Biochemist: The starting design is an 84-residue minibinder against a YbgC/FadM family acyl-CoA thioesterase from Enterobacter.

The target is: MDLSLKVYQNDVDWGGILYHANYLHFFDQARTEWWSDIGFAGHLFGKESLLAFAIADIHIKYISPAFLHDELTIKTRLQSLKNTSLVFKQSMWRKEICLADAESVLVCVNIHDGGQQTYLPTC

The binder is: MSEIDEEFLKALDEVEKDLDNGEDEKEVLEKIEKKLEKLIDIAEKNPGFANEYRKLARIMILRSSGKLKDAKEFIEEAKEILKQ

How does it sit?

Structural biologist: Every structure and binding outcome here is computed, not measured. The binder's third helix supplies most contacts. Its Y53, A57 and I61 gather around target W34, M60 lies against target L78, S80, L81 and L86, and R54 forms a salt bridge with target D37. From the second helix, binder E33, E37 and E44 line the target strand spanning R77 to L81.

Biochemist: In the binder, A to E at position 57 with M to F at position 60: keep or toss, binding-wise?

Structural biologist: Toss; predicted binding worsens sharply. Binder A57 fits against target W34 and I38, and M60 against a leucine-rich patch. A charge or a rigid ring may fit poorly there, but the mutant cannot be placed reliably, and neither substitution can be blamed alone.

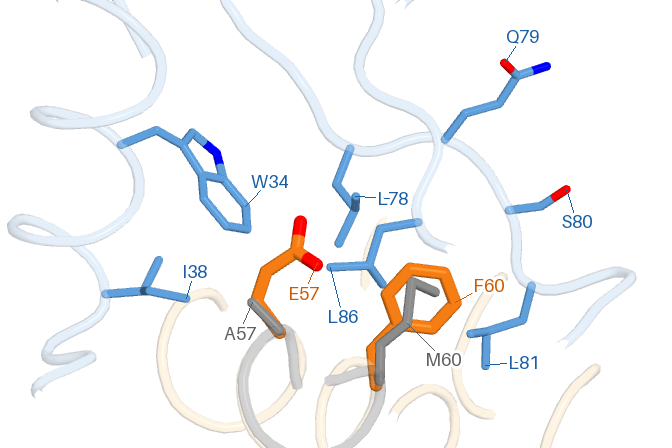
A to E at position 57 and M to F at position 60, old side chains gray and new orange, with target W34, I38, L78 and L81 in blue. Here and below, any dashes link polar atoms that lie close in one sampled model; the discussion ignores those that don't recur across predictions.

Biochemist: Tighter or looser binding after E to Y at position 44?

Structural biologist: Much looser, by prediction. Binder E44 rests against target R77, so tyrosine might sacrifice a favorable charge pairing. With no dependable bound structure for this mutant, that remains a guess.

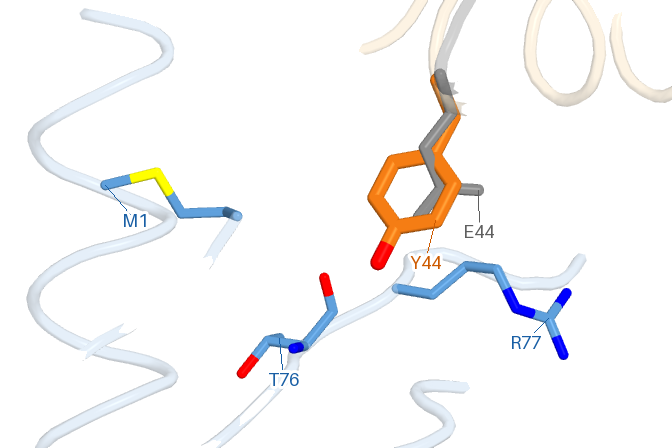
E to Y at position 44, overlaid on the earlier pose, with target T76 and R77.

Biochemist: Is Y to F at position 53 likely to make the binder stickier?

Structural biologist: No, it is predicted to be far less sticky. The ring still meets target W34, but removing the hydroxyl removes the hydrogen bond to it. That bond probably matters, since a new one from binder S64 to the target S85 backbone does not compensate.

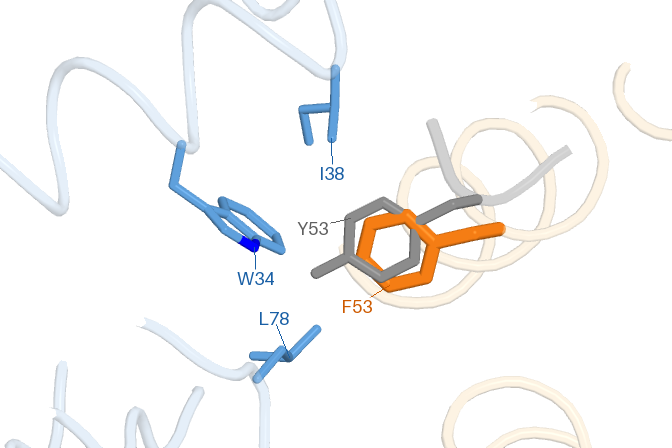
Y to F at position 53, with target W34, I38 and L78.

Biochemist: Before I order Y to K at position 53, does it hurt binding?

Structural biologist: Yes, modelled binding suffers. Lysine gives up tyrosine's packing and hydrogen bond with target W34. It forms a salt bridge with target D37, but binder R54 loses its own, so the bridge apparently just changes hands.

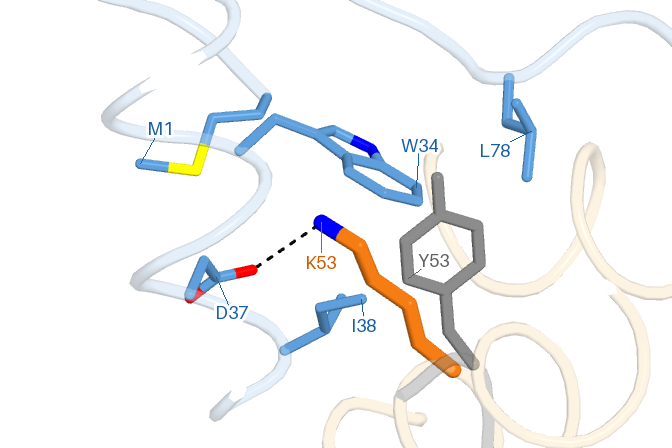
Y to K at position 53, with target W34 and D37.

Biochemist: In what direction, if any, would L to Y at position 62 with Q to N at position 84 move binding?

Structural biologist: Downward, in the prediction. Binder L62 only grazes target L44, tyrosine finds no lasting partner, and binder position 84 has none either way. Nearby contacts rearrange without clearly explaining the decline.

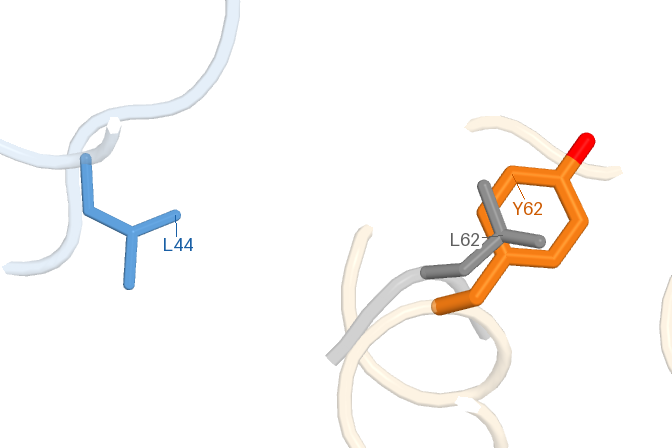
L to Y at position 62, with target L44.

Biochemist: I to V at position 40 with A to T at position 57: keep or toss?

Structural biologist: Toss; computed binding worsens. Valine loses isoleucine's faint touch on target L78. Threonine retains alanine's contacts with target W34 and I38, but adds bulk and polarity against that hydrophobic pair. Either substitution could be responsible.

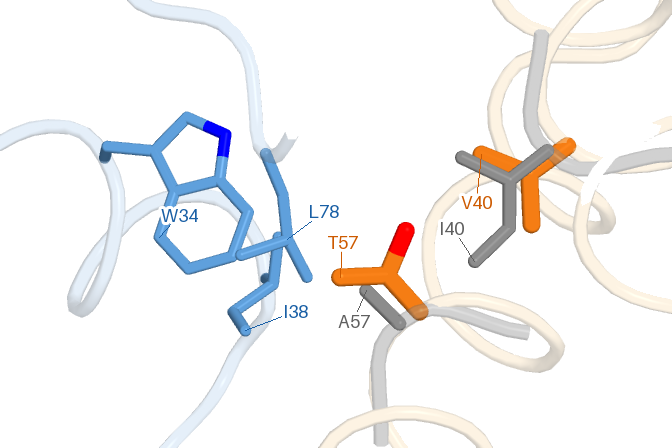
I to V at position 40 and A to T at position 57, with target W34, I38 and L78.

Biochemist: Tighter or looser after I to T at position 61?

Structural biologist: Neither, really, as modelled. Isoleucine touches target W34, W35 and F53, while threonine touches target F40 and F53. This aromatic pocket seems to tolerate a smaller branched residue. The starting design remains the incumbent, our best so far.

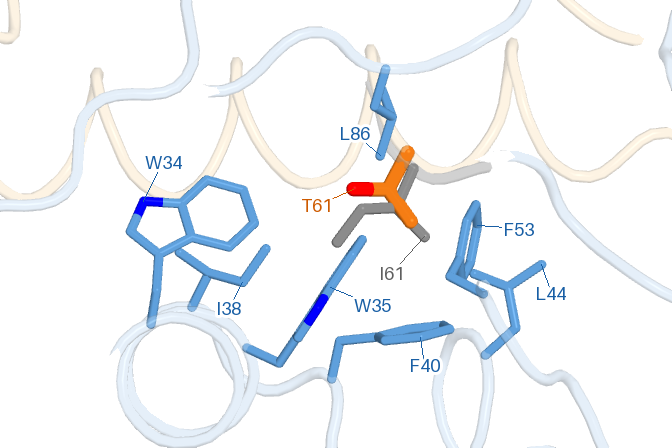
I to T at position 61, with target W34, W35, F40 and F53.

Biochemist: Is S to H at position 65 with L to E at position 68 likely to make it stickier?

Structural biologist: No, the prediction is less sticky. Histidine settles against target C108 and C123, which serine only brushes, while binder K67 moves from target L51 to T84. Binder position 68, in a loop, stays off the target. That loop may be disturbed, but the cause is unclear.

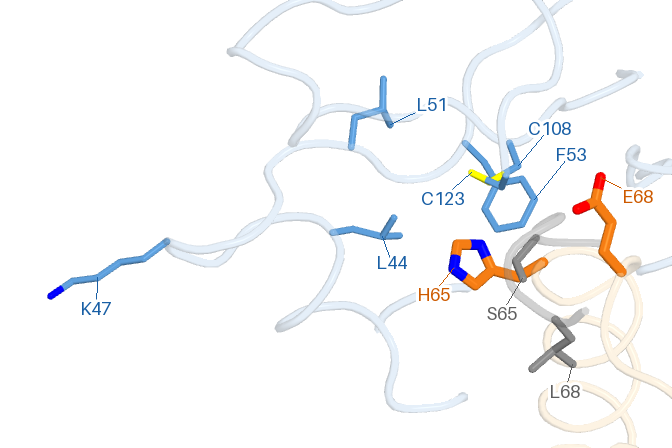
S to H at position 65 and L to E at position 68, with target L51, C108 and C123.

Biochemist: Before M to V at position 60 goes on the order sheet, does it hurt binding?

Structural biologist: No, it's predicted to be essentially neutral, so the incumbent stays. Valine loses target S80 and L86 but keeps L78 and L81. Hydrophobic contact with those leucines may be enough.

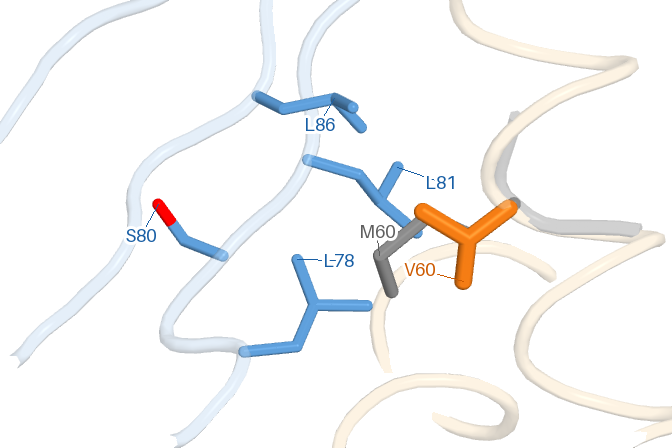
M to V at position 60, with target L78, S80, L81 and L86.

Biochemist: Which way, if any, would M to T at position 60 move binding?

Structural biologist: Downward, as computed. Threonine reaches the same target leucines as the similarly sized valine, suggesting that its hydroxyl suits this greasy patch poorly. Binder E37 also loses its hydrogen bond to the target L81 backbone.

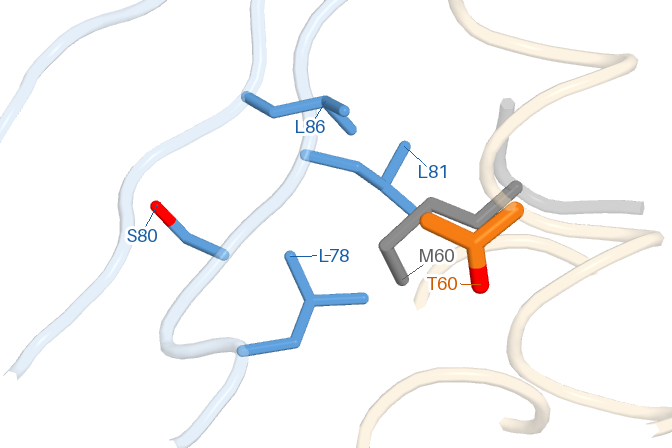
M to T at position 60, with target L78, S80, L81 and L86.

Biochemist: I to V at position 61: keep or toss?

Structural biologist: Keep; predicted binding improves, making this mutant the incumbent. Valine retains target W34, W35 and F53 and adds L44, although binder Y53 packs less against target W34. Valine may ease the fit by being smaller than isoleucine without threonine's polarity.

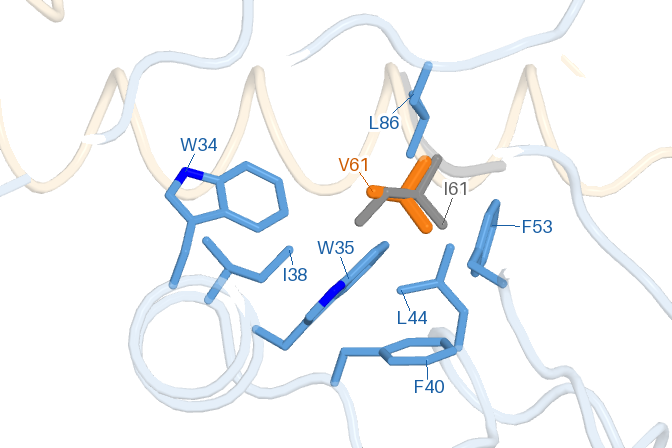
I to V at position 61, with target W34, W35, L44 and F53.

Biochemist: Tighter or looser after S to A at position 64?

Structural biologist: Neither, really; predicted binding matches the incumbent's, and serine stays. Alanine keeps target L86 and trades target T84 for F53, so either small side chain seems acceptable.

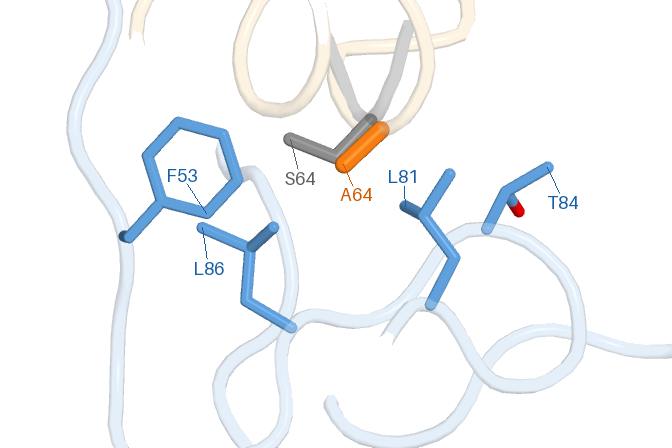
S to A at position 64, with target F53, T84 and L86.

Biochemist: Is R to V at position 58 with E to D at position 77 likely to make it stickier?

Structural biologist: No, it is expected to be far less sticky. Binder R58's hydrogen bond to the target I38 backbone disappears, as does binder E77's contact with target F45. Valine nestles among the target's aromatic residues, but the binder shifts and its Y53 no longer hydrogen-bonds to target W34. The new packing apparently cannot replace the old anchors.

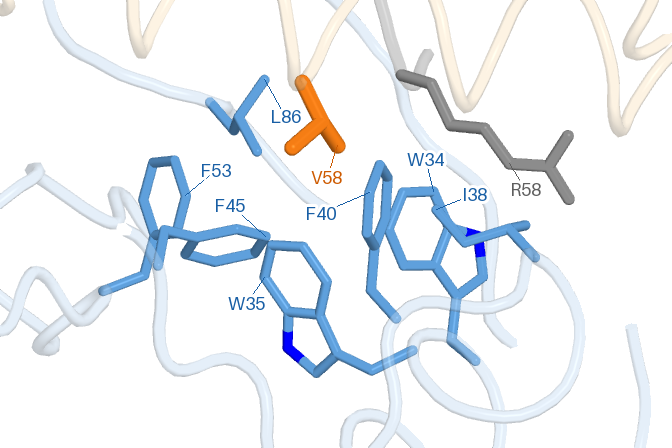
R to V at position 58, the old binder overlaid on the new pose, with target W34, W35, I38 and F45.

Biochemist: Before I order E to Y at position 44 with L to I at position 56, does the pair hurt binding?

Structural biologist: No, it actually helps in the prediction, and both join V61 in the incumbent. Tyrosine lies against target R77, as glutamate does, and an aromatic ring can pair well with arginine. Binder I40, R58 and S65 gain packing on target L78, F45 and L44, respectively. Neither residue at binder position 56 holds a target contact. Since tyrosine alone fares badly in the starting design, its effect seems to depend on binder I56, V61 or both.

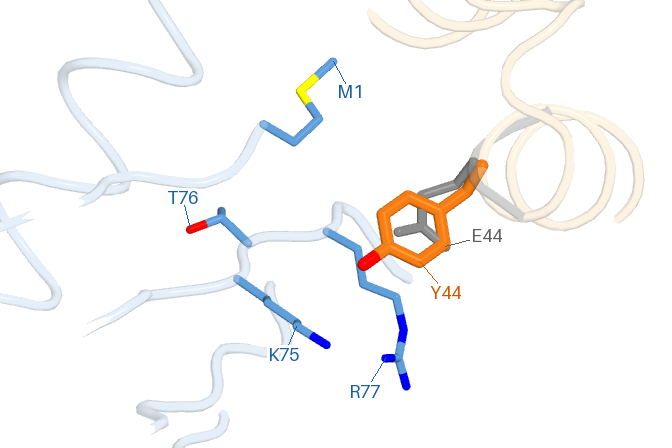
E to Y at position 44, with target K75, T76 and R77.

Biochemist: In what direction would R to S at position 58 with E to K at position 77 move binding?

Structural biologist: Steeply downward, by prediction. Serine touches target F40 but loses arginine's hold on target I38 and F45. Lysine reverses the charge that forms the incumbent's salt bridge with target K47, and binder R54's bridge to target D37 also goes. Any of these losses could contribute.

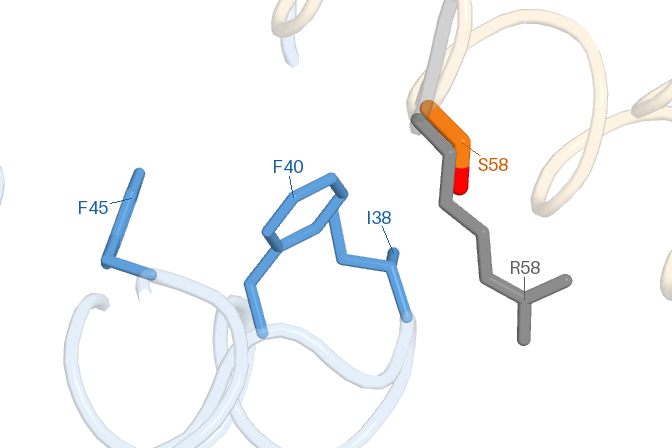
R to S at position 58, with target I38, F40 and F45.

Biochemist: S to A at position 64 with E to D at position 73: keep or toss?

Structural biologist: Either. Computed binding is about the same, so the incumbent stands. Alanine again keeps target L86 and adds F53, while binder position 73 has no stable target contact before or after.

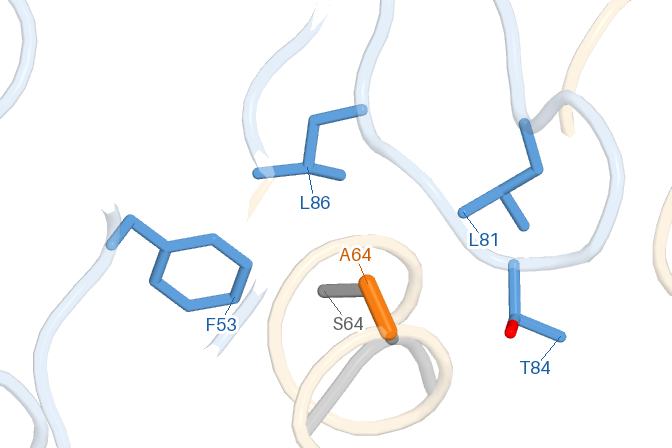
S to A at position 64, with target F53 and L86.

Biochemist: Tighter or looser after M to V at position 60 with E to D at position 77?

Structural biologist: Much looser, as modelled. Valine keeps target L78 and L81 but loses S80, and the shorter aspartate loses the salt bridge to target K47. Valine's earlier neutrality points toward aspartate, though that comparison comes from a different background.

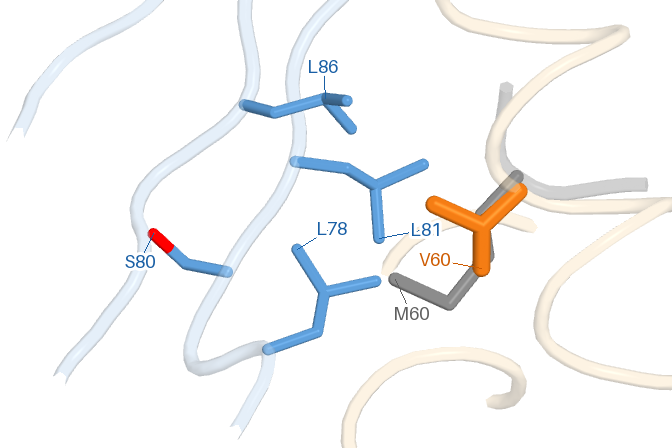
M to V at position 60, with target L78, S80 and L81.

Biochemist: Which design comes out best overall?

Structural biologist: The incumbent carrying E to Y at position 44, L to I at position 56 and I to V at position 61. Its interface is confidently modelled, and its predicted binding is far better than the starting design's.

Its sequence is: MSEIDEEFLKALDEVEKDLDNGEDEKEVLEKIEKKLEKLIDIAYKNPGFANEYRKIARIMVLRSSGKLKDAKEFIEEAKEILKQ

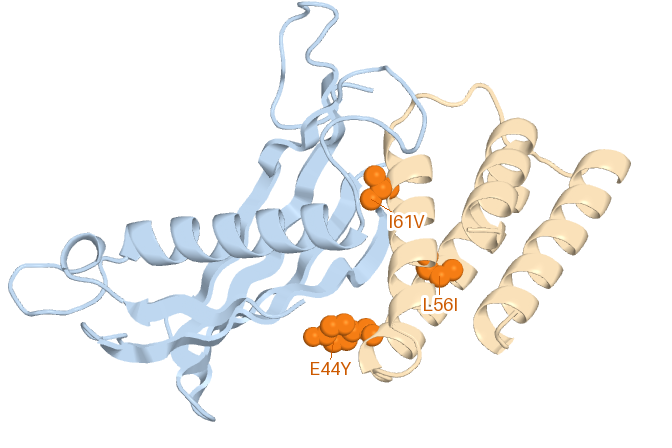
The final complex, target pale blue and binder pale orange, with side chains that differ from the start as orange spheres.

Biochemist: So what does this target want from a binder?

Structural biologist: The predictions favor a compact hydrophobic center: valine at binder position 61 against target W34, W35 and F53, probably alanine at 57, and a nonpolar residue such as methionine at 60 against target L78 and L81. Binder position 64 accepts serine or alanine.

Around that center, they favor binder Y53 hydrogen-bonding to target W34. They also support retaining binder R54 for target D37, binder R58 for the target I38 backbone and binder E77 for target K47, although no mutant isolates those residues. Binder Y44 is favored only alongside I56 and V61.

They argue against removing the binder's tyrosine at 53 or putting threonine at 60 and, less certainly, against enlarging 57, shortening 58, or shortening or reversing the acidic side chain at 77.